Target, a PadR family transcriptional regulator from Luedemannella: MDTTQLLKGVLDLAVLAVLRDEDGYGYDILRRLRSSGLEEVGDASVYGTLRRLFQAGYLTTYVVPSEEGPHRKYYALNAAGRSQLATSGKVWRAFATTMDTILAERGATT

Starting binder, an antibody Fv: VH: EVQLVESGGGLVQPGGSLRLSCAASGYTFTFRDMHWVRQAPGKGLEWVARVDPESGRASYNQKFKGRFTLSVDNSKNTAYLQMNSLRAEDTAVYYCARHPIMWWGQGTLVTVSS VL: DIQMTQSPSSLSASVGDRVTITCRSSQSIDYKNVKPLLHWYQQKPGKAPKLLIYTVDRLKSGVPSRFSGSGSGTDFTLTISSLQPEDFATYFCSQQYKTPITFGQGTKVEIK

This is the structural model for those sequences.
């Protein structure tokens, strides 16, 4: 299982977390995910996730005009999005702890 | 936590020059534009300029007609406002603000007086 | 340039009062089916402005719910439903739709 397959299970959570920290537009969110260590995440995955989260009712949007470039569509968490992040974050932390326990070797190094 | 810290303000004579600095932290500097906004004593807010640190492109309020130049040093996460040919009406507190204009520095006072 | 005009320039009010401040842009700042880039700031003497409301009616995190915003096109309103002692300040609107970014002249809210 490579990082791309692992990412499929958690990208919704990662995008929600990025937007909790600050509203963002697609390319901005992509760059913030990559700078946080998810270097293999691609454009299509981020935009697809944003569309899915918006359709699920977790996001609102606004548009910022640019003098010389394309207008940028910003995404923001609404109350439902913040709640979903909190719920999904707890599930992830429990899962991650369980996997760390399962993967630990007897007498594992620190 | 986004933090912006201005410095470089002070007293300068008319016709003089001054360079203001805005040191940024708490985010990746090249991901967001930096703005300068000023406020003359007892007056409202006036937008001065913005720069995109990634490209180095800047745009300016036409009012300043090439007297002010915005630049960045990405290795120091710092934006600079170079102000030349200063006039008494340039006396103001100068704020840097990061796009979206939600995060402001504390401001630095520039006084242009004989 | 898009000029922003606030009304009133100043007002006196008591704690518990409902306060309404208006902001008018010289041209429409609407953009498609999304909220305009109309923002409200609070400023106290010697301090930088603080964002209260962005995109007409969205409260910034940590801003009390007694603050609300409304409007579209050229006419916008900031409302404080029950004024508190910490709300005595100057309030500015701003449009960030088109450069140059412009601000209203401010509305000073004072103790009666």
């Amino acid at each position: 299982m490579d990082t791309t397959q692992l990412l499929k299970g958690v990208l919704d959570l990662a995008v929600l977390a990025v937007l909790r920290d600050e509203d963002g537009y697609g390319y901005d969110i992509l760059r913030r995910l990559r700078s946080s260590g998810l270097e293999e995440v691609g454009d299509a995955s981020v935009y697809g996730t944003l569309r899915r989260l918006f359709q699920a009712g977790y996001l609102t949007t606004y548009v910022v005009p640019s003098e010389e470039g394309p207008h940028r569509k910003y995404y923001a968490l609404n109350a439902a999005g913040r709640s979903q992040l909190a719920t999904s974050g707890k599930v992830w932390r429990a899962f991650a702890t369980t996997m760390d326990t399962i993967l630990a070797e007897r007498g594992a190094t620190t | 936590e986004v933090q912006l810290v201005e410095s470089g303000g002070g007293l300068v004579q008319p016709g003089g020059s001054l360079r203001l600095s805005c040191a940024a932290s708490g985010y990746t500097f090249t991901f967001r534009d930096m703005h300068w906004v000023r406020q003359a004593p007892g007056k409202g807010l006036e937008w001065v300029a913005r720069v995109d640190p990634e490209s180095g492109r800047a745009s300016y309020n036409q009012k300043f007609k090439g007297r002010f130049t915005l630049s960045v040093d990405n290795s120091k996460n710092t934006a600079y406002l170079q102000m030349n040919s200063l006039r008494a009406e340039d006396t103001a507190v100068y704020y840097c603000a990061r796009h979206p204009i939600m995060w402001w520095g504390q401001g630095t006072l520039v006084t242009v007086s004989s | 340039d898009i000029q922003m005009t606030q009304s009133p320039s100043s007002l006196s009010a008591s704690v518990g009062d409902r306060v309404t401040i208006t902001c008018r842009s010289s041209q429409s700042i609407d953009y498609k089916n999304v909220k305009p880039l109309l923002h409200w700031y609070q400023q106290k003497p010697g301090k930088a402005p603080k964002l209260l409301i962005y995109t007409v009616d969205r409260l910034k995190s940590g801003v009390p719910s007694r603050f609300s915003g409304s409007g579209s096109g050229t006419d916008f309103t900031l409302t404080i439903s029950s004024l508190q002692p910490e709300d005595f300040a100057t309030y500015f609107c701003s449009q960030q739709y088109k450069t140059p970014i412009t601000f209203g002249q401010g509305t000073k809210v004072e103790i009666k």

The site spanned a helix bearing Y27, D28, R31, R32 and S35, an acidic loop at E22 and D23, and strands presenting Y62, V63, V64 and Y74. A loop between the strands carried P65, E67, E68 and H71. Residues are numbered sequentially along each chain, not by an antibody convention.

All structures and effects on binding were computed, not measured. Each round was compared with the baseline, the best design so far.

## Round 1

Heavy-chain R to K at position 32 was combined with light-chain Y to R at 31, L to A at 37 and Y to K at 97. The arginine had formed salt bridges with target E22 and D28, while the light-chain residues had covered target V63, V64, P65 and H71.

The set rendered the binder far less potent in the prediction. No reliable pose emerged, and no single replacement could be blamed.

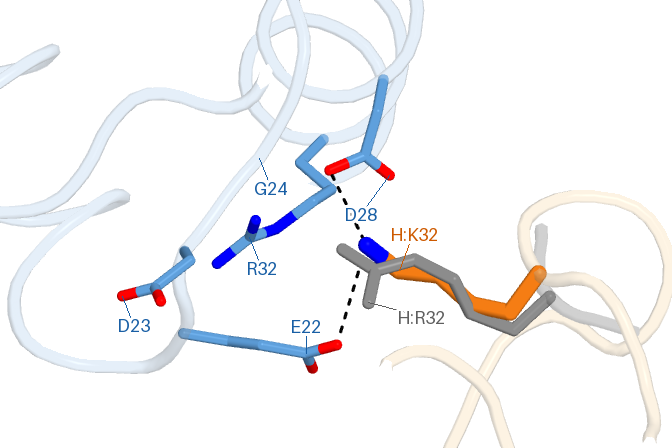
Heavy-chain R to K at position 32 near target E22, D23 and D28, with the old side chain gray, the new one orange and target residues blue. Throughout, dashed lines are the polar contacts of just the one model drawn; only those that persist from model to model count as bonds in the text.

## Round 2

Light-chain T to I at position 99 removed a hydroxyl from a residue hydrogen-bonded to target E67.

Once it was made, the predicted interaction stayed about as in the baseline, which was kept. Isoleucine only grazed E67, suggesting that the hydrogen bond had contributed little.

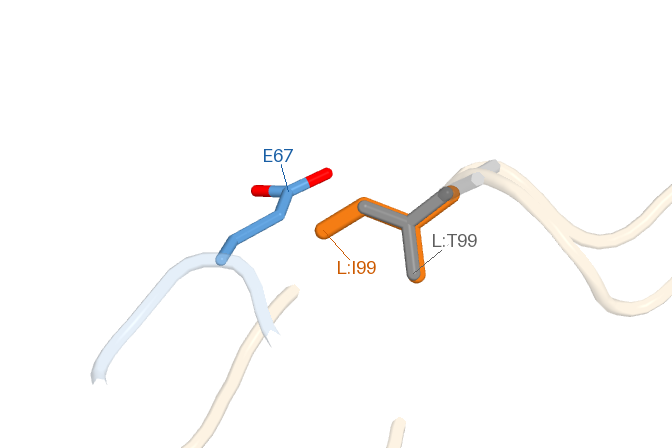
Light-chain T to I at position 99 beside target E67.

## Round 3

Heavy-chain R to T at position 32 accompanied light-chain Y to L at 31. The arginine had bridged target E22 and D28, and the tyrosine had rested on target V63 and hydrogen-bonded to H71.

The pair left the modelled hold far looser, with no dependable pose. Threonine lacks arginine's charge and leucine cannot form side-chain hydrogen bonds, so either loss could have mattered.

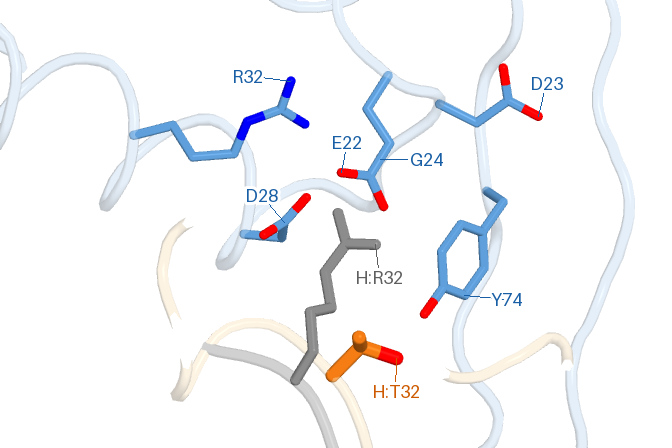
Heavy-chain R to T at position 32 near target E22, D23 and D28, laid onto the baseline pose.

## Round 4

Heavy-chain R to E at position 32 reversed the charge facing target E22 and D28, where arginine had also hydrogen-bonded to the D23 backbone.

Against the baseline, this variant lost heavily on predicted affinity and could not be placed with confidence. A carboxylate among carboxylates probably turned attraction into repulsion.

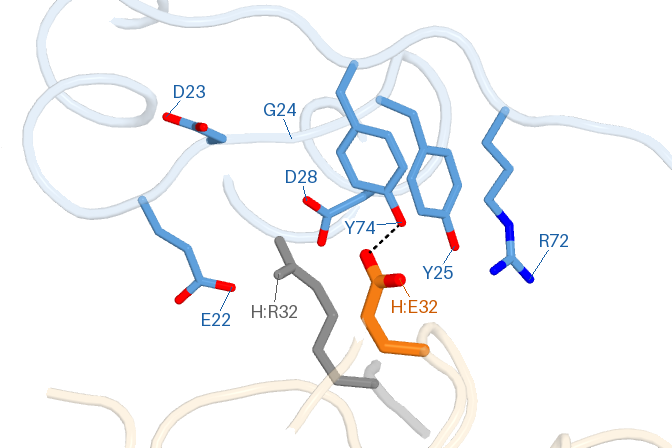
Heavy-chain R to E at position 32 among target E22, D23 and D28.

## Round 5

Heavy-chain F to Q at position 31 and M to W at 102 joined light-chain V to Y at 34 and T to Y at 55. The phenylalanine had lain along target R31, R32 and S35, and the methionine had brushed D23 and Y62. The valine had touched target V63, and the threonine Y62.

This binder was predicted to underperform the baseline by a wide margin. Crowding by the added aromatic rings was possible, but the uncertain pose left the cause unresolved.

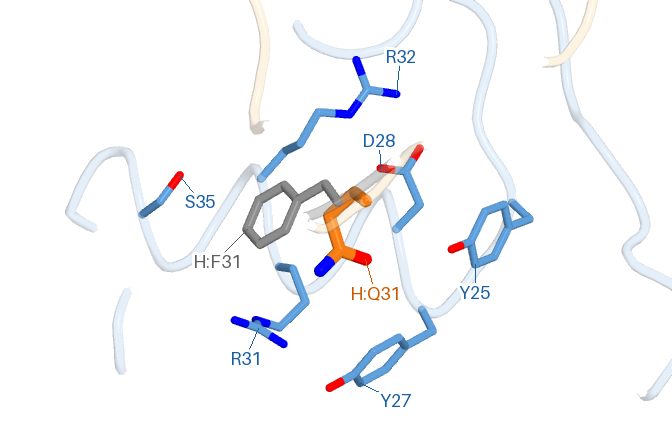
Heavy-chain F to Q at position 31 near target R31, R32 and S35.

## Round 6

Light-chain Y to D at position 97 replaced a ring that had rested against target P65.

The change decreased the binder's predicted affinity, and no trustworthy pose was found. Aromatic rings stack well on proline, whereas aspartate offers little nonpolar surface and may also have been repelled by the target's acidic loop.

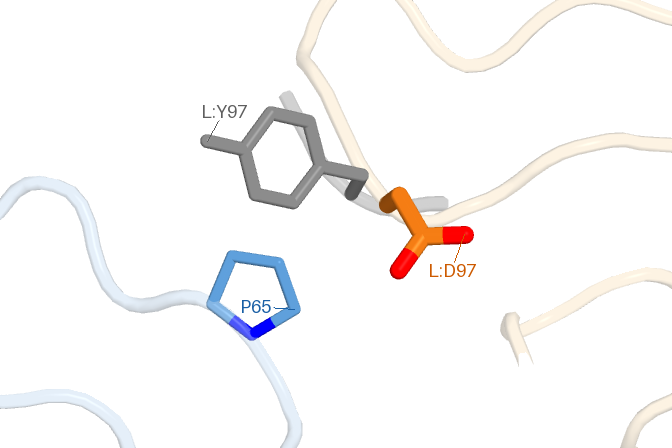
Light-chain Y to D at position 97 beside target P65.

## Round 7

Heavy-chain S to A at position 59 came with light-chain Y to I at 31, T to N at 55 and R to Y at 58. In that order, the old residues had hydrogen-bonded to target E67, contacted V63 and H71, touched Y62, and hydrogen-bonded to T60.

Together they rendered the binder much less potent in the model, without a credible pose. Hydrogen bonds may have been lost across the site, although their separate costs were unknown.

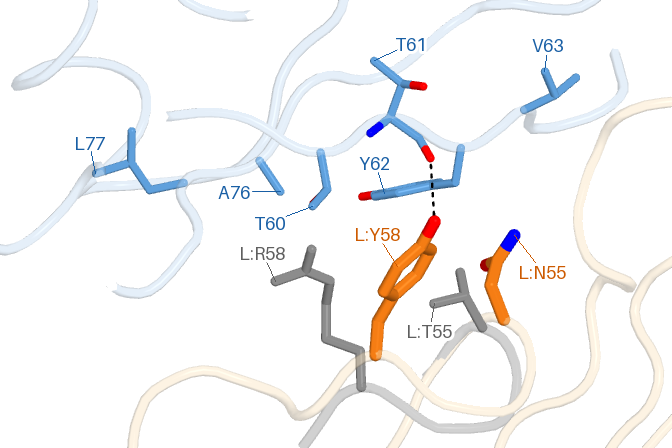
Light-chain R to Y at position 58 and T to N at 55 near target T60, Y62 and L77.

## Round 8

Heavy-chain F to L at position 31, R to E at 50 and S to E at 59 were made with light-chain Y to M at 31. The phenylalanine had lain on the target helix and the tyrosine on target V63 and H71. The arginine had skimmed target E67, to which the serine had hydrogen-bonded.

Once these were made, the computed interaction was severely undermined and the pose became uncertain. Placing glutamates beside E67 was a plausible cause, though not an isolated one.

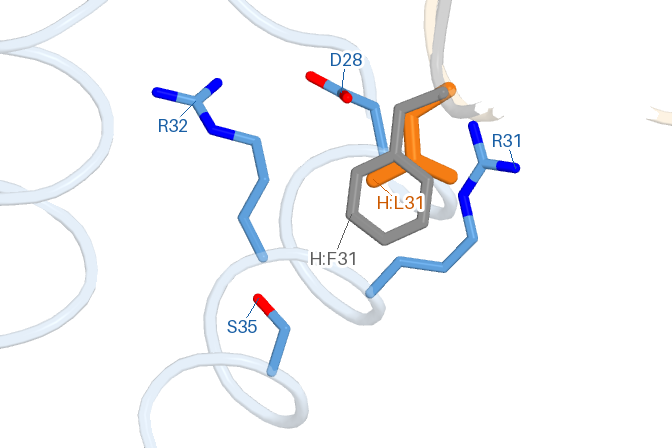
Heavy-chain F to L at position 31 near target R31, R32 and S35, laid onto the baseline pose.

## Round 9

Heavy-chain R to Y at position 32 exchanged the partner of target E22 and D28 for a neutral ring.

It left the predicted hold far looser than the baseline's, with no settled pose. Tyrosine is large and can donate a hydrogen bond, so size and polarity apparently could not stand in for arginine's charged group.

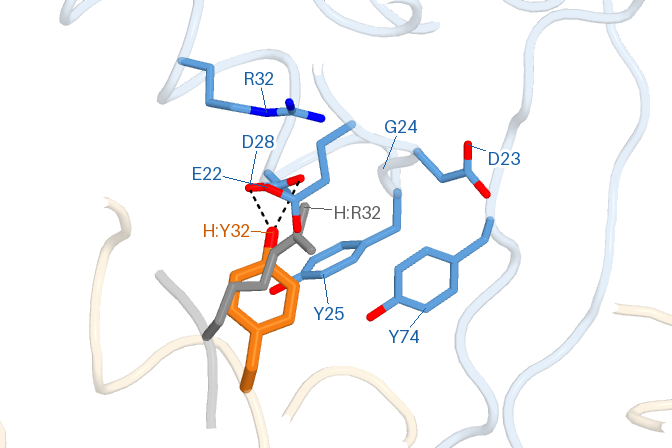
Heavy-chain R to Y at position 32 near target E22, D23 and D28.

## Round 10

Heavy-chain S to N at position 59 enlarged a residue hydrogen-bonded to target E67.

The variant roughly tied on predicted affinity and was not adopted. Asparagine lay against E67 without the hydrogen bond. As in round 2, a neutral hydrogen bond to this glutamate appeared dispensable.

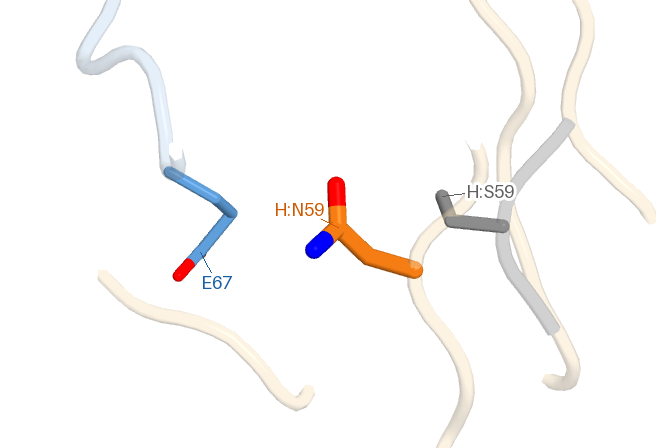
Heavy-chain S to N at position 59 beside target E67.

## Round 11

Heavy-chain F to L at position 31, R to K at 57 and M to Y at 102 accompanied light-chain R to N at 58. The phenylalanine had covered the target helix, and the methionine had brushed target D23 and Y62. Heavy-chain R57 had paired with target E68, and light-chain R58 had hydrogen-bonded to T60.

This binder approximately matched the baseline in the prediction and was set aside. Leucine lay against target Y27 and R31, and lysine touched E68 without a salt bridge. The new tyrosine and asparagine found no lasting partners. Heavy-chain E54 lost its salt bridge to target R31, but gains elsewhere on target Y62 and V64 may have compensated.

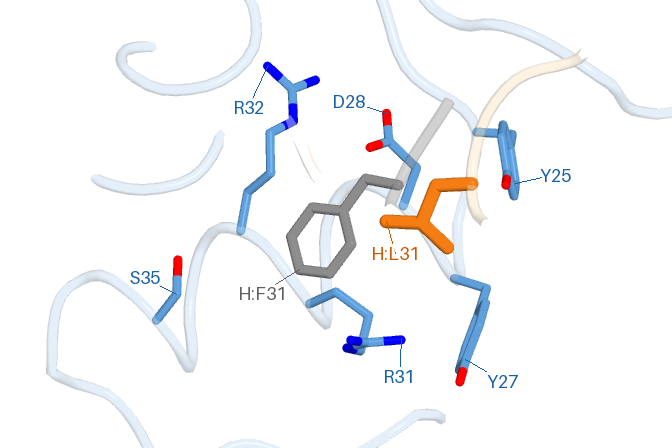
Heavy-chain F to L at position 31 near target Y25, Y27 and R31.

## Round 12

The heavy chain received F to L at position 31, R to K at 57, P to F at 100 and M to D at 102. The first two positions had engaged the target helix and E68. Proline had lightly touched target E22 and Y74, and methionine D23 and Y62.

These changes decreased predicted affinity and gave no reliable pose. Since the first two had been tolerated in round 11, suspicion fell on positions 100 and 102, particularly on an aspartate near target D23.

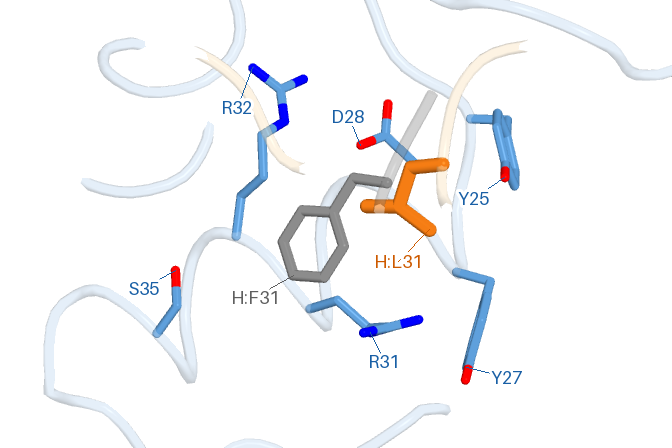
Heavy-chain F to L at position 31 beside target Y27, R31 and S35.

## Round 13

Light-chain T to M at position 55 lengthened a side chain resting on target Y62.

It rendered the binder less potent in the prediction. Methionine still touched Y62, but light-chain Y31 and Y54 lost their hydrogen bonds to target H71 and D23, and light-chain V34 shifted from V63 to Y62. The longer side chain probably disturbed its neighbours' fit.

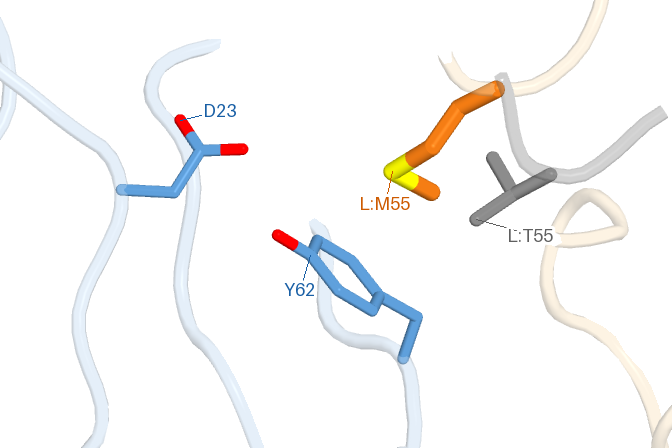
Light-chain T to M at position 55 near target D23 and Y62.

## Round 14

The light chain received V to Y at position 34 and T to K at 99. Valine had touched target V63, and threonine had hydrogen-bonded to E67.

Once both were made, the predicted interaction was strengthened, and this variant became the baseline. Tyrosine lay on V63 and lysine against E67, while heavy-chain P100 settled onto target Y74. A broader nonpolar surface and a complementary charge could each have helped, but neither was tested alone.

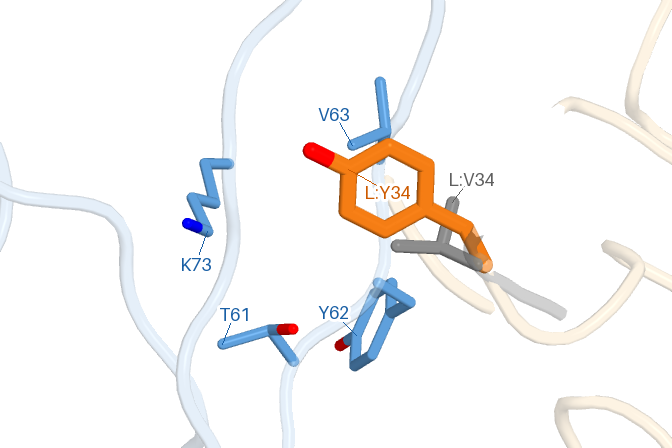
Light-chain V to Y at position 34 near target Y62 and V63.

## Round 15

Light-chain T to M at position 55 was made on the new baseline, where threonine still contacted target Y62.

It left the modelled hold looser and was discarded. Methionine kept the Y62 contact, but heavy-chain R50 lost a salt bridge to target E67 and heavy-chain P100 left Y74. In both backgrounds, the extra length seemed to cost contacts elsewhere.

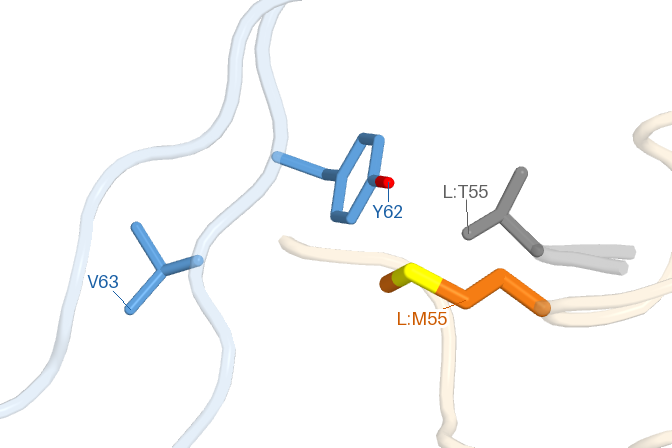
Light-chain T to M at position 55 near target Y62 and V63.

## Round 16

Heavy-chain P to F at position 100 replaced a small ring lying against target Y74.

The variant won on predicted affinity and became the baseline. Phenylalanine reached target Y62 and V64 as well as Y74, probably covering nonpolar surface that proline had left open. Heavy-chain H99 also came to rest on Y74, and heavy-chain E54 hydrogen-bonded to target Y27. Round 12 had included the same replacement, whose benefit may have been masked there by its companions or the earlier background.

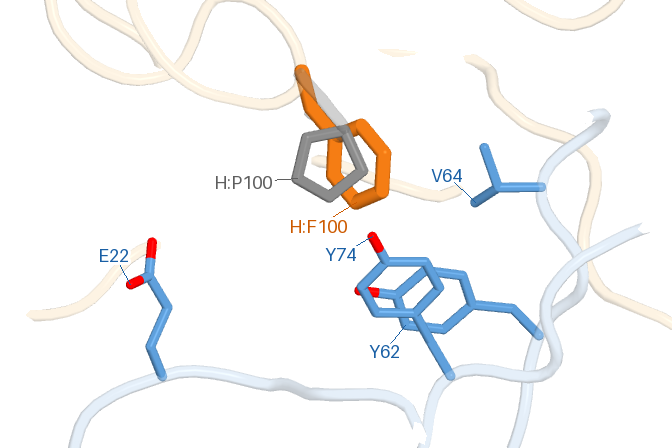
Heavy-chain P to F at position 100 among target Y62, V64 and Y74.

## Round 17

The light chain received D to S at position 30, T to N at 55, K to H at 98 and K to R at 99. Positions 30 and 98 had made no persistent contact, while threonine had touched target Y62 and K99 had formed a salt bridge with E67.

This binder was predicted to outbind the baseline and replaced it. Asparagine stayed on Y62, arginine kept the salt bridge, and serine and histidine remained unengaged. Heavy-chain R50 and E54 gained close contact with target E67 and Y27, respectively. These modest shifts did not reveal which replacement was responsible.

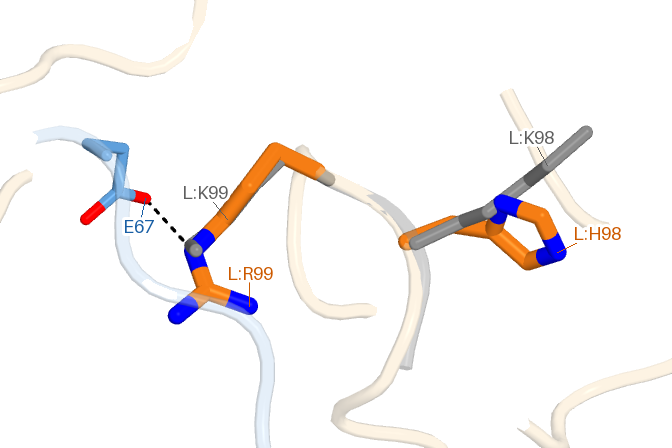
Light-chain K to R at position 99 and K to H at 98 near target E67.

## Round 18

Heavy-chain R to T at position 32 was paired with light-chain Y to G at 34. Arginine had bridged target E22 and D28, and tyrosine had covered target Y62 and V63.

The changes greatly decreased predicted affinity, and the baseline was retained. Threonine scarcely reached E22, and glycine had no stable contact. The lost salt bridges probably mattered, given rounds 4 and 9, although removing the ring may have added to the cost.

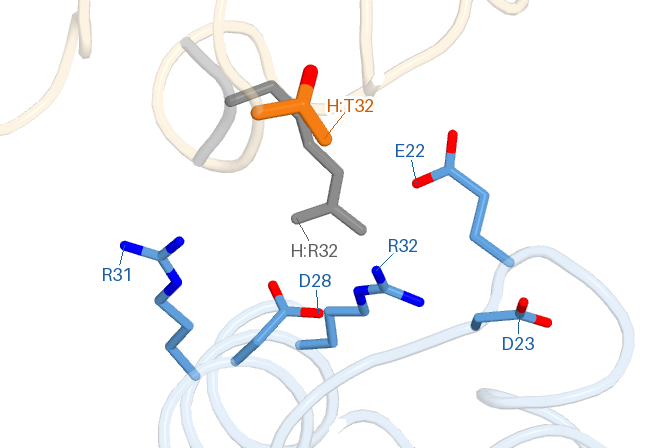
Heavy-chain R to T at position 32 near target E22, D23 and D28.

## The resulting design

The best design came from round 17: VH: EVQLVESGGGLVQPGGSLRLSCAASGYTFTFRDMHWVRQAPGKGLEWVARVDPESGRASYNQKFKGRFTLSVDNSKNTAYLQMNSLRAEDTAVYYCARHFIMWWGQGTLVTVSS VL: DIQMTQSPSSLSASVGDRVTITCRSSQSISYKNYKPLLHWYQQKPGKAPKLLIYNVDRLKSGVPSRFSGSGSGTDFTLTISSLQPEDFATYFCSQQYHRPITFGQGTKVEIK

It carried heavy-chain F100 and light-chain S30, Y34, N55, H98 and R99. It was predicted to bind far better than the starting antibody, with a confidently modelled interface.

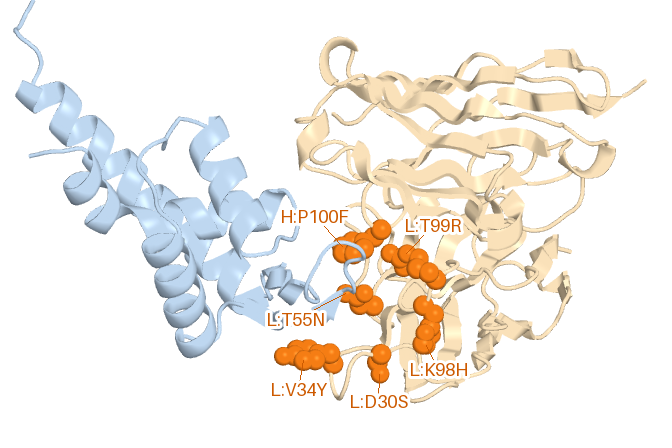
The final complex, with the target pale blue, the binder pale orange and side chains that differ from the start as orange spheres.

The predictions favored arginine at heavy-chain position 32, facing target E22 and D28, and every variant lacking it fared far worse. They also favored aromatic cover of the strands and adjoining loop: heavy-chain F100 over Y62, V64 and Y74, and light-chain Y97 against P65. Light-chain Y31 and Y34 near V63, and a basic residue at light-chain position 99 facing E67, belonged to the preferred design, although none was tested alone.

Neutral hydrogen bonds to E67 appeared optional, while light-chain position 55 seemed to suit a compact polar residue. The predictions argued against methionine there, against removing the ring from P65, and against acidic side chains near the target's acidic loops.